The target is a GYD domain-containing protein from Chloroflexota. The site is a mostly helical surface with adjoining loops, and the binder is a nanobody.

Target sequence: MSYYLTQASYSSEAWMAQIKNPENRFEKLRPMLDGHGVEIIQAFFAFGEYDLVIIFSAPDEKTIASVLMTVAGSGAISQMKTTALMAIEEGIDALKAAGSVNYSPPTAN

Starting nanobody: QVQLQESGGGLVQAGGSLRLSCAASGSISNILQLGWYRQAPGKLRELVAAIIGNGSIYYADSVKGRFTISRDNAKNTVYLQMNSLKAEDTAVYYCNALDFDDFEFENYWGQGTQVTVSS

Structure prediction before any mutation:
Amino acid sequence: MSYYLTQASYSSEAWMAQIKNPENRFEKLRPMLDGHGVEIIQAFFAFGEYDLVIIFSAPDEKTIASVLMTVAGSGAISQMKTTALMAIEEGIDALKAAGSVNYSPPTAN
Amino acid sequence: QVQLQESGGGLVQAGGSLRLSCAASGSISNILQLGWYRQAPGKLRELVAAIIGNGSIYYADSVKGRFTISRDNAKNTVYLQMNSLKAEDTAVYYCNALDFDDFEFENYWGQGTQVTVSS
């Protein structure tokens, strides 16, 4: 399982629908998310450039991309940025491995 | 608004085939996902096969190469062709549509059709 940070904004029309009928829209997506092995770890409204901050877990990048692109393509989302995350402990392991990597720049001839 | 009706379930011997159908009635706007879930007794419901809004097709690993999902837009019907059936495929199969209409998401579910695979 890998983790992803998504920052997204609603379209104007999606905002108007939510104001008219406030509810947790993520529950409507849950059967699709669950079916693809995607879990919402945390979700927040945000103030600033984006309206939503969501942390997902997913099996791989292709899976989360397919699900998010489908939702974004619906017209509910006006902008979206997704960043793959690495747990701190995994990052430390990568730092230890980098310290032992023998790198030789390509100097053909 | 949308009603889904499954058909085609039943009893079949291992190695056999069945074709499930799901007819949709009512207004359909923008289908984000159309497909089949299944639930065996004592197990969680799982996605078996789906057609995603961009036309991509998903299959669970347990059914790849054996099941084929297809859609007939003229009849407003989705099909699941199930070949080389195994005892592990025994479950209630549910048709599902995730729709996006008037900037709202809605899930529609059929009543389910039983598939039983005998050894």

All structures and binding changes here are computed predictions, not laboratory measurements. Numbering runs sequentially along each chain rather than following an antibody scheme. Substitutions are always in the binder and are made on the parent sequence, meaning the best design so far.

## Design 1

Problem: In CDR3, N107 hydrogen-bonds to the backbone of target K28. Is N107I predicted to make the binder less effective?

Solution: Yes, predicted binding is far weaker, and no reliable pose emerges. Isoleucine's side chain cannot form that bond, which may explain the loss.

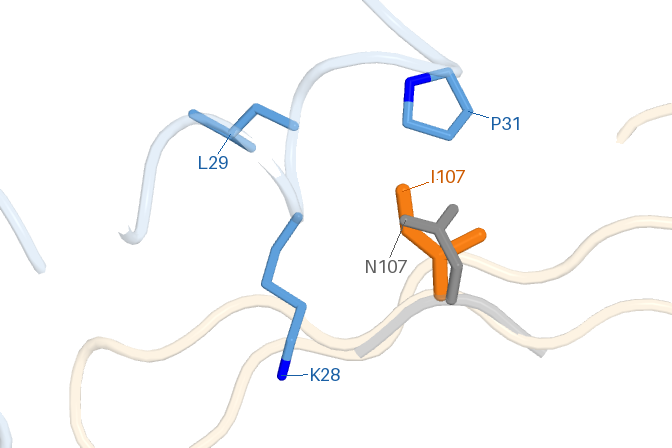
N107I overlaid on the parent pose near target K28, L29 and P31, with the old side chain gray, the new one orange and target residues blue. Here and below, any dashes link polar atoms that lie close in one sampled model; the discussion ignores those that don't recur across predictions.

## Design 2

Problem: Binder I52 contacts target T70, which G53 grazes; F100 covers target S74, G75 and A76; F105 meets target K28 and L29. Can I order I52T, G53Y, F100W and F105T together without losing predicted binding?

Solution: No, binding is expected to drop sharply. The pose is uncertain, and although lost aromatic packing at 105 could matter, no substitution can be singled out.

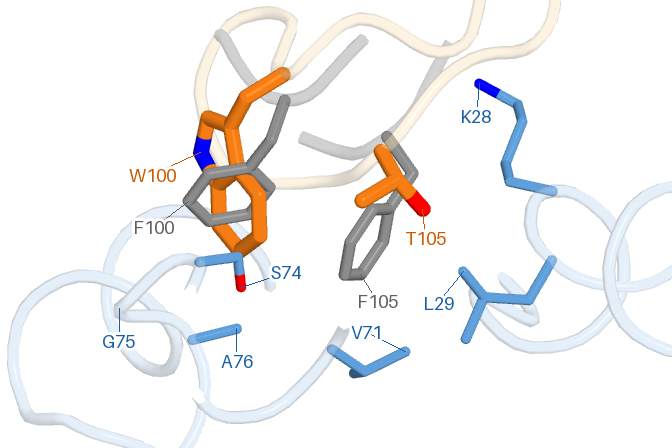
F100W and F105T overlaid on the parent pose near target K28, L29 and S74 to A76.

## Design 3

Problem: Binder I52, L98, F100 and N107 touch target T70, M32, S74 to A76 and K28, respectively. Is weaker binding expected from I52V, L98I, F100M and N107T combined?

Solution: Yes, much weaker binding is predicted. Without a dependable pose, the cause stays unresolved.

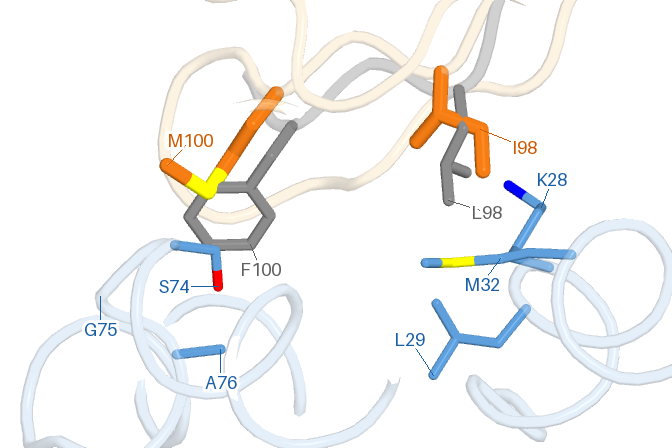
F100M and L98I overlaid on the parent pose near target M32 and S74 to A76.

## Design 4

Problem: Binder L32 rests on target S74, L98 on target M32, and F103 on target E13 and A14, while N107 bonds to target K28. Do L32G, L98Y, F103V and N107E together reduce modelled binding?

Solution: Yes, predicted binding falls steeply, leaving no trustworthy pose. Replacing N107 is again one suspect among several.

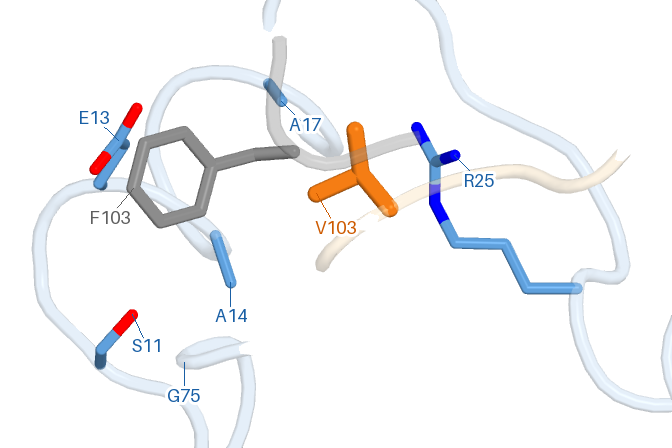
F103V near target E13, A14 and A17.

## Design 5

Problem: In CDR1, Q33 hydrogen-bonds to target H36. Can I order Q33T without worrying about binding?

Solution: No, a large loss is predicted. The binder cannot be placed reliably, but threonine may be too short to reach the histidine.

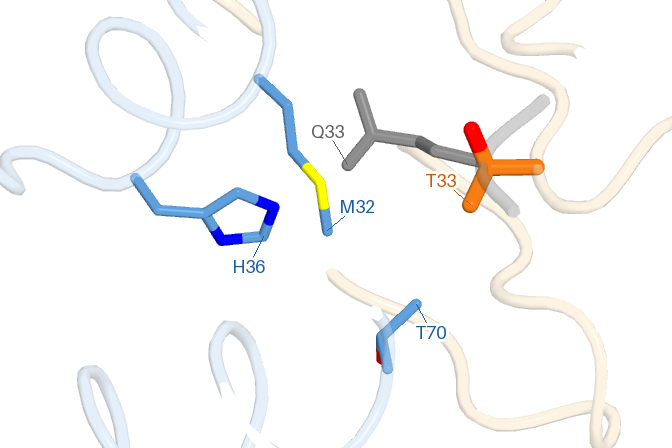
Q33T overlaid on the parent pose near target M32, H36 and T70.

## Design 6

Problem: In CDR3, D102 only brushes target A17. Would one expect D102F to bind less well than the parent sequence?

Solution: Yes, far weaker binding is expected, with no settled pose. So slight a contact does not explain this; perhaps a large hydrophobic group changes the loop's shape.

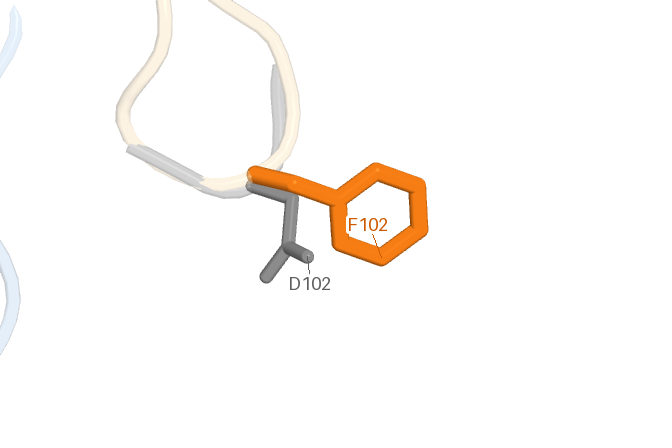
D102F, with no target residue close enough to draw.

## Design 7

Problem: In CDR3, F105 lies against target K28, L29 and A76, and its backbone bonds to that lysine. Is F105W expected to make the binder less effective?

Solution: No, it is predicted to be more effective, and F105W is carried forward. Tryptophan keeps target L29 and A76, reaches R25 and V71, and hydrogen-bonds to S74. Its larger ring and NH group plausibly suit a hydrophobic patch with a polar edge. Binder F103 also gains contact with target G75.

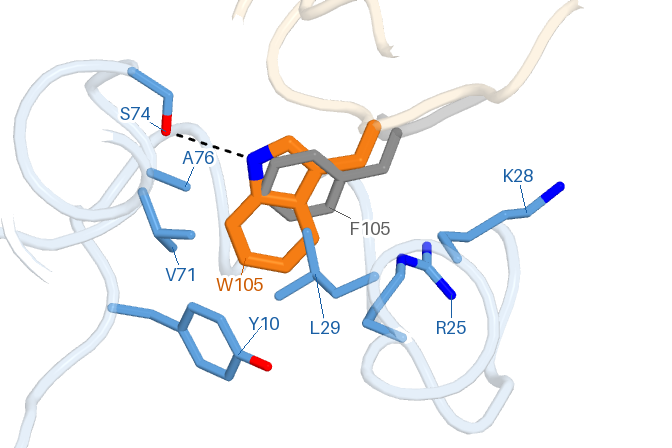
F105W among target R25, L29, V71, S74 and A76.

## Design 8

Problem: In CDR3, F103 now touches target E13, A14 and G75. Can I order F103G without losing modelled binding?

Solution: Yes, predicted binding holds steady, though the parent sequence stays. The binder backbone at 102 and 103 hydrogen-bonds to target E13, N30 bonds to the backbone of target S74, and L32 meets target V71. These gains may offset the missing ring.

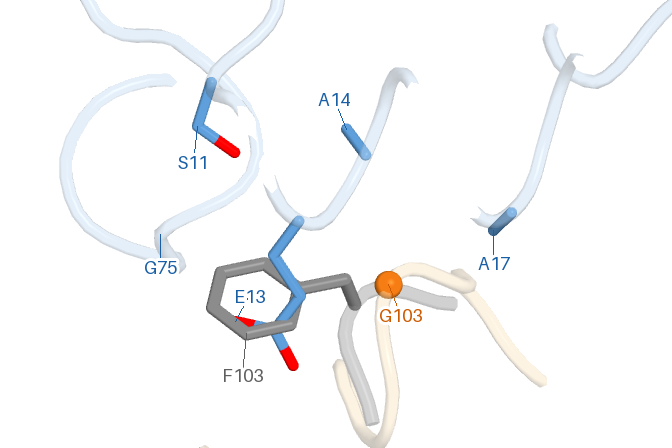
F103G near target E13, A14 and G75.

## Design 9

Problem: With W105 present, binder N107 still bonds to the backbone of target K28 and also touches P31. Is weaker binding expected from N107I now?

Solution: Yes, a large drop is predicted again, without a credible pose. The repeat suggests that tryptophan cannot make up for losing this polar contact.

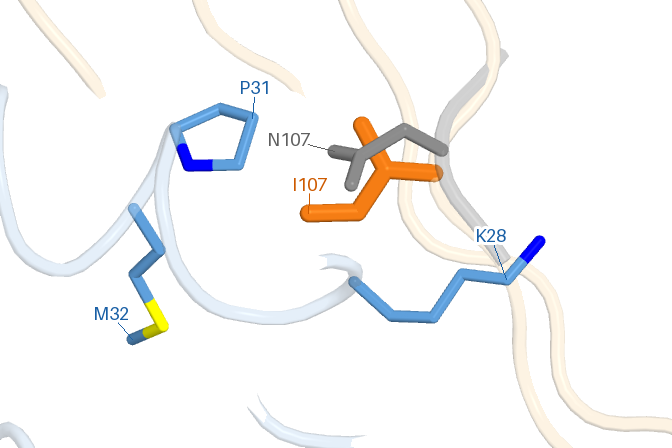
N107I overlaid on the parent pose near target K28, P31 and M32.

## Design 10

Problem: Binder F103 sits against target E13, A14 and G75. Is F103N predicted to make the binder less effective?

Solution: No, it is modelled as about equally effective, and is not kept. Asparagine retains only target E13, while binder L32 gains target V71. An aromatic ring at 103 appears dispensable.

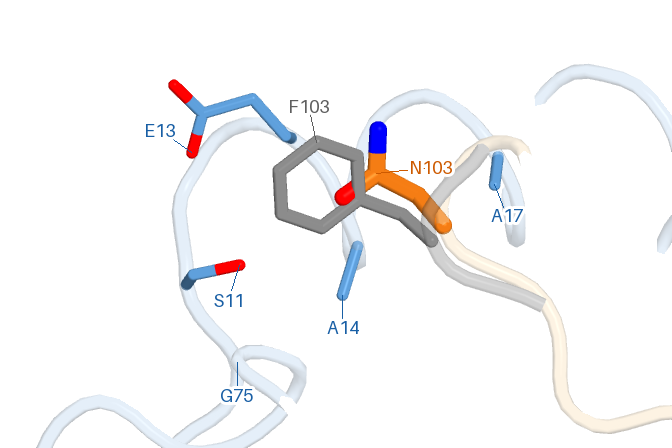
F103N near target E13, A14 and G75.

## Design 11

Problem: In CDR3, E104 forms a salt bridge with target R25, touches A17 and lies near the like-charged E23. Can I order E104W without worrying about binding?

Solution: No, binding is expected to drop. Tryptophan rests on target Q18 and R25, binder Y37 bonds to the backbone of target M32, and binder L98 reaches target L29. These contacts apparently cannot replace the salt bridge.

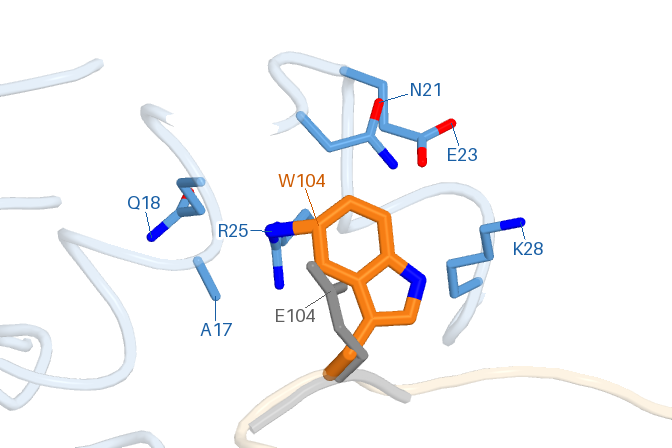
E104W near target Q18, E23 and R25.

## Design 12

Problem: Binder D102 makes only glancing contact with target A17. Would one expect D102S to bind less well?

Solution: No, comparable binding is expected, and the parent sequence stays. Serine grazes the same alanine. Given D102F, this position seems to favor a small polar residue, charged or not.

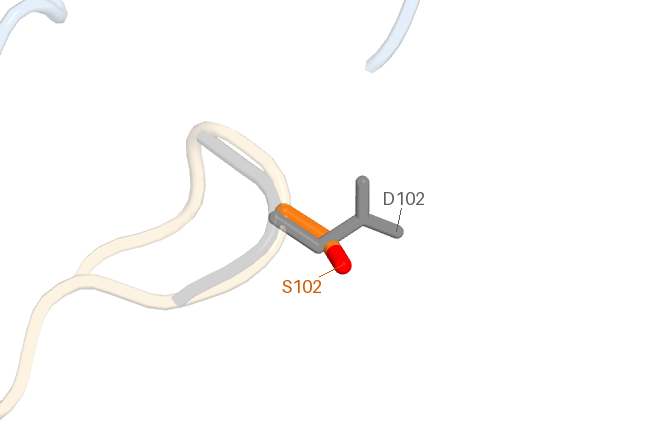
D102S, with no target residue near enough to show.

## Design 13

Problem: In CDR2, I52 lies against target H36 and T70. Does I52L reduce modelled binding?

Solution: No, predicted binding improves, and I52L joins the parent sequence. Leucine keeps target H36 and trades T70 for S66. Branching farther from the backbone may fit this helical surface better.

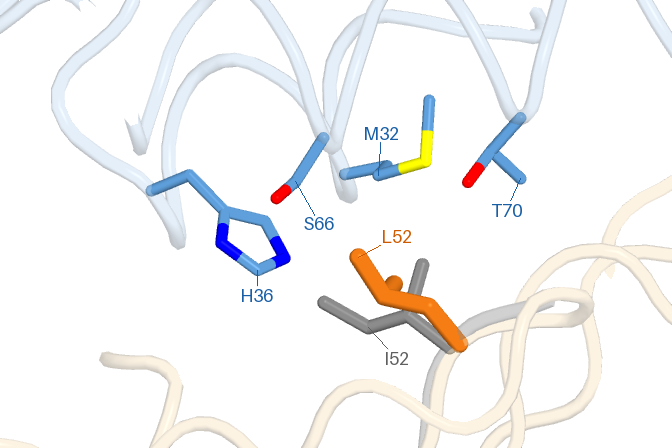
I52L near target H36, S66 and T70.

## Design 14

Problem: Binder L52 touches target H36 and S66, Y58 engages target G35 and H36, F100 covers target S74 to A76, and W105 occupies the patch around target L29. Can I order L52F, Y58K, F100Y and W105F together without losing modelled binding?

Solution: No, a severe loss is predicted, and the pose is unresolved. Giving up the tryptophan probably contributes, but the effects cannot be separated.

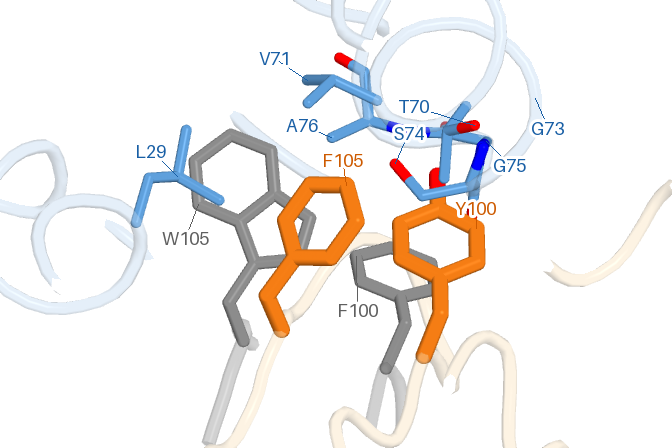
W105F and F100Y overlaid on the parent pose near target L29, V71 and S74 to A76.

## Design 15

Problem: In CDR2, N54 skims target T70. Binder F100 covers target S74 to A76, F103 touches target E13, A14 and G75, and E104 pairs with target R25. Is weaker binding expected from N54T, F100Y, F103G and E104D combined?

Solution: No, better binding is predicted, and all four are carried forward. T54 settles against target M69 and T70. Y100 keeps the ring's packing and adds hydrogen bonds to target E13 and the G75 backbone. D104 forms salt bridges with both target R25 and K28. G103 makes little contact, while binder L32 gains target V71. The added polar contacts and packing plausibly help, but the credit belongs to the set.

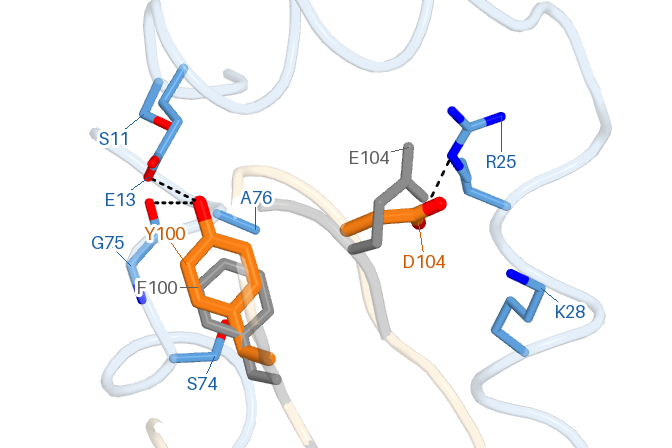
F100Y and E104D near target E13, R25, K28 and G75.

## Design 16

Problem: Binder L52 contacts target H36 and S66. Is L52I expected to make this parent sequence less effective?

Solution: Yes, predicted binding weakens, so leucine stays. Isoleucine keeps target H36 but swaps S66 for T70, and binder T54 loses target M69. As in design 13, side-chain shape seems to matter even at equal size.

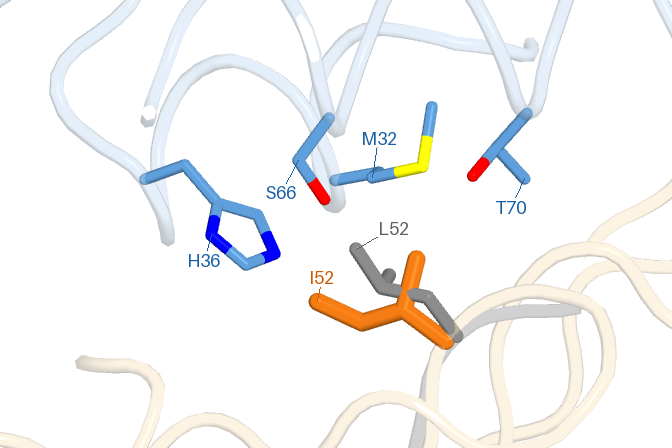
L52I near target H36, S66 and T70.

## What the predictions favor

Design 15 is the best overall, carrying I52L, N54T, F100Y, F103G, E104D and F105W. It is predicted to bind far better than the start, with moderate confidence in its modelled interface.

Final sequence: QVQLQESGGGLVQAGGSLRLSCAASGSISNILQLGWYRQAPGKLRELVAAILGTGSIYYADSVKGRFTISRDNAKNTVYLQMNSLKAEDTAVYYCNALDYDDGDWENYWGQGTQVTVSS

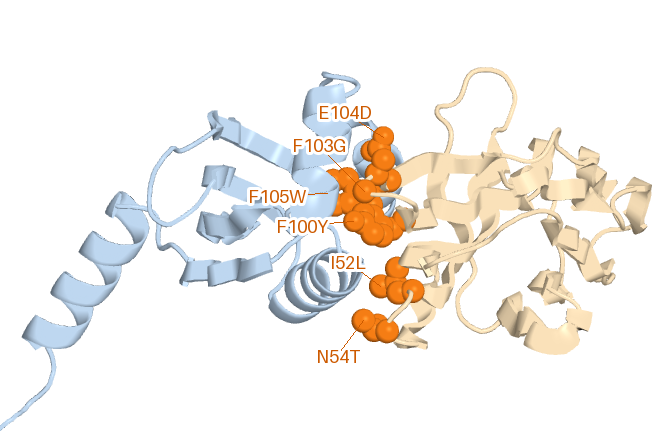
The final complex, with the target pale blue, the binder pale orange and side chains that differ from the start as orange spheres.

The predictions favor tryptophan at binder position 105, against target L29, V71 and A76, and leucine over isoleucine at 52, beside target H36 and S66. They favor an acidic residue at 104 facing target R25, and hydrogen bonds from Q33 to target H36 and from N107 to the target K28 backbone. Y100 and T54 fit well, though they are supported only in combination. Binder Y37, L47 and W109 in the framework, and E106 in CDR3, also contact the target but are untested.

Position 103 tolerates glycine or asparagine, and 102 tolerates serine. The predictions argue against bulky aromatics at 102 or 104, threonine at 33 and isoleucine at 107.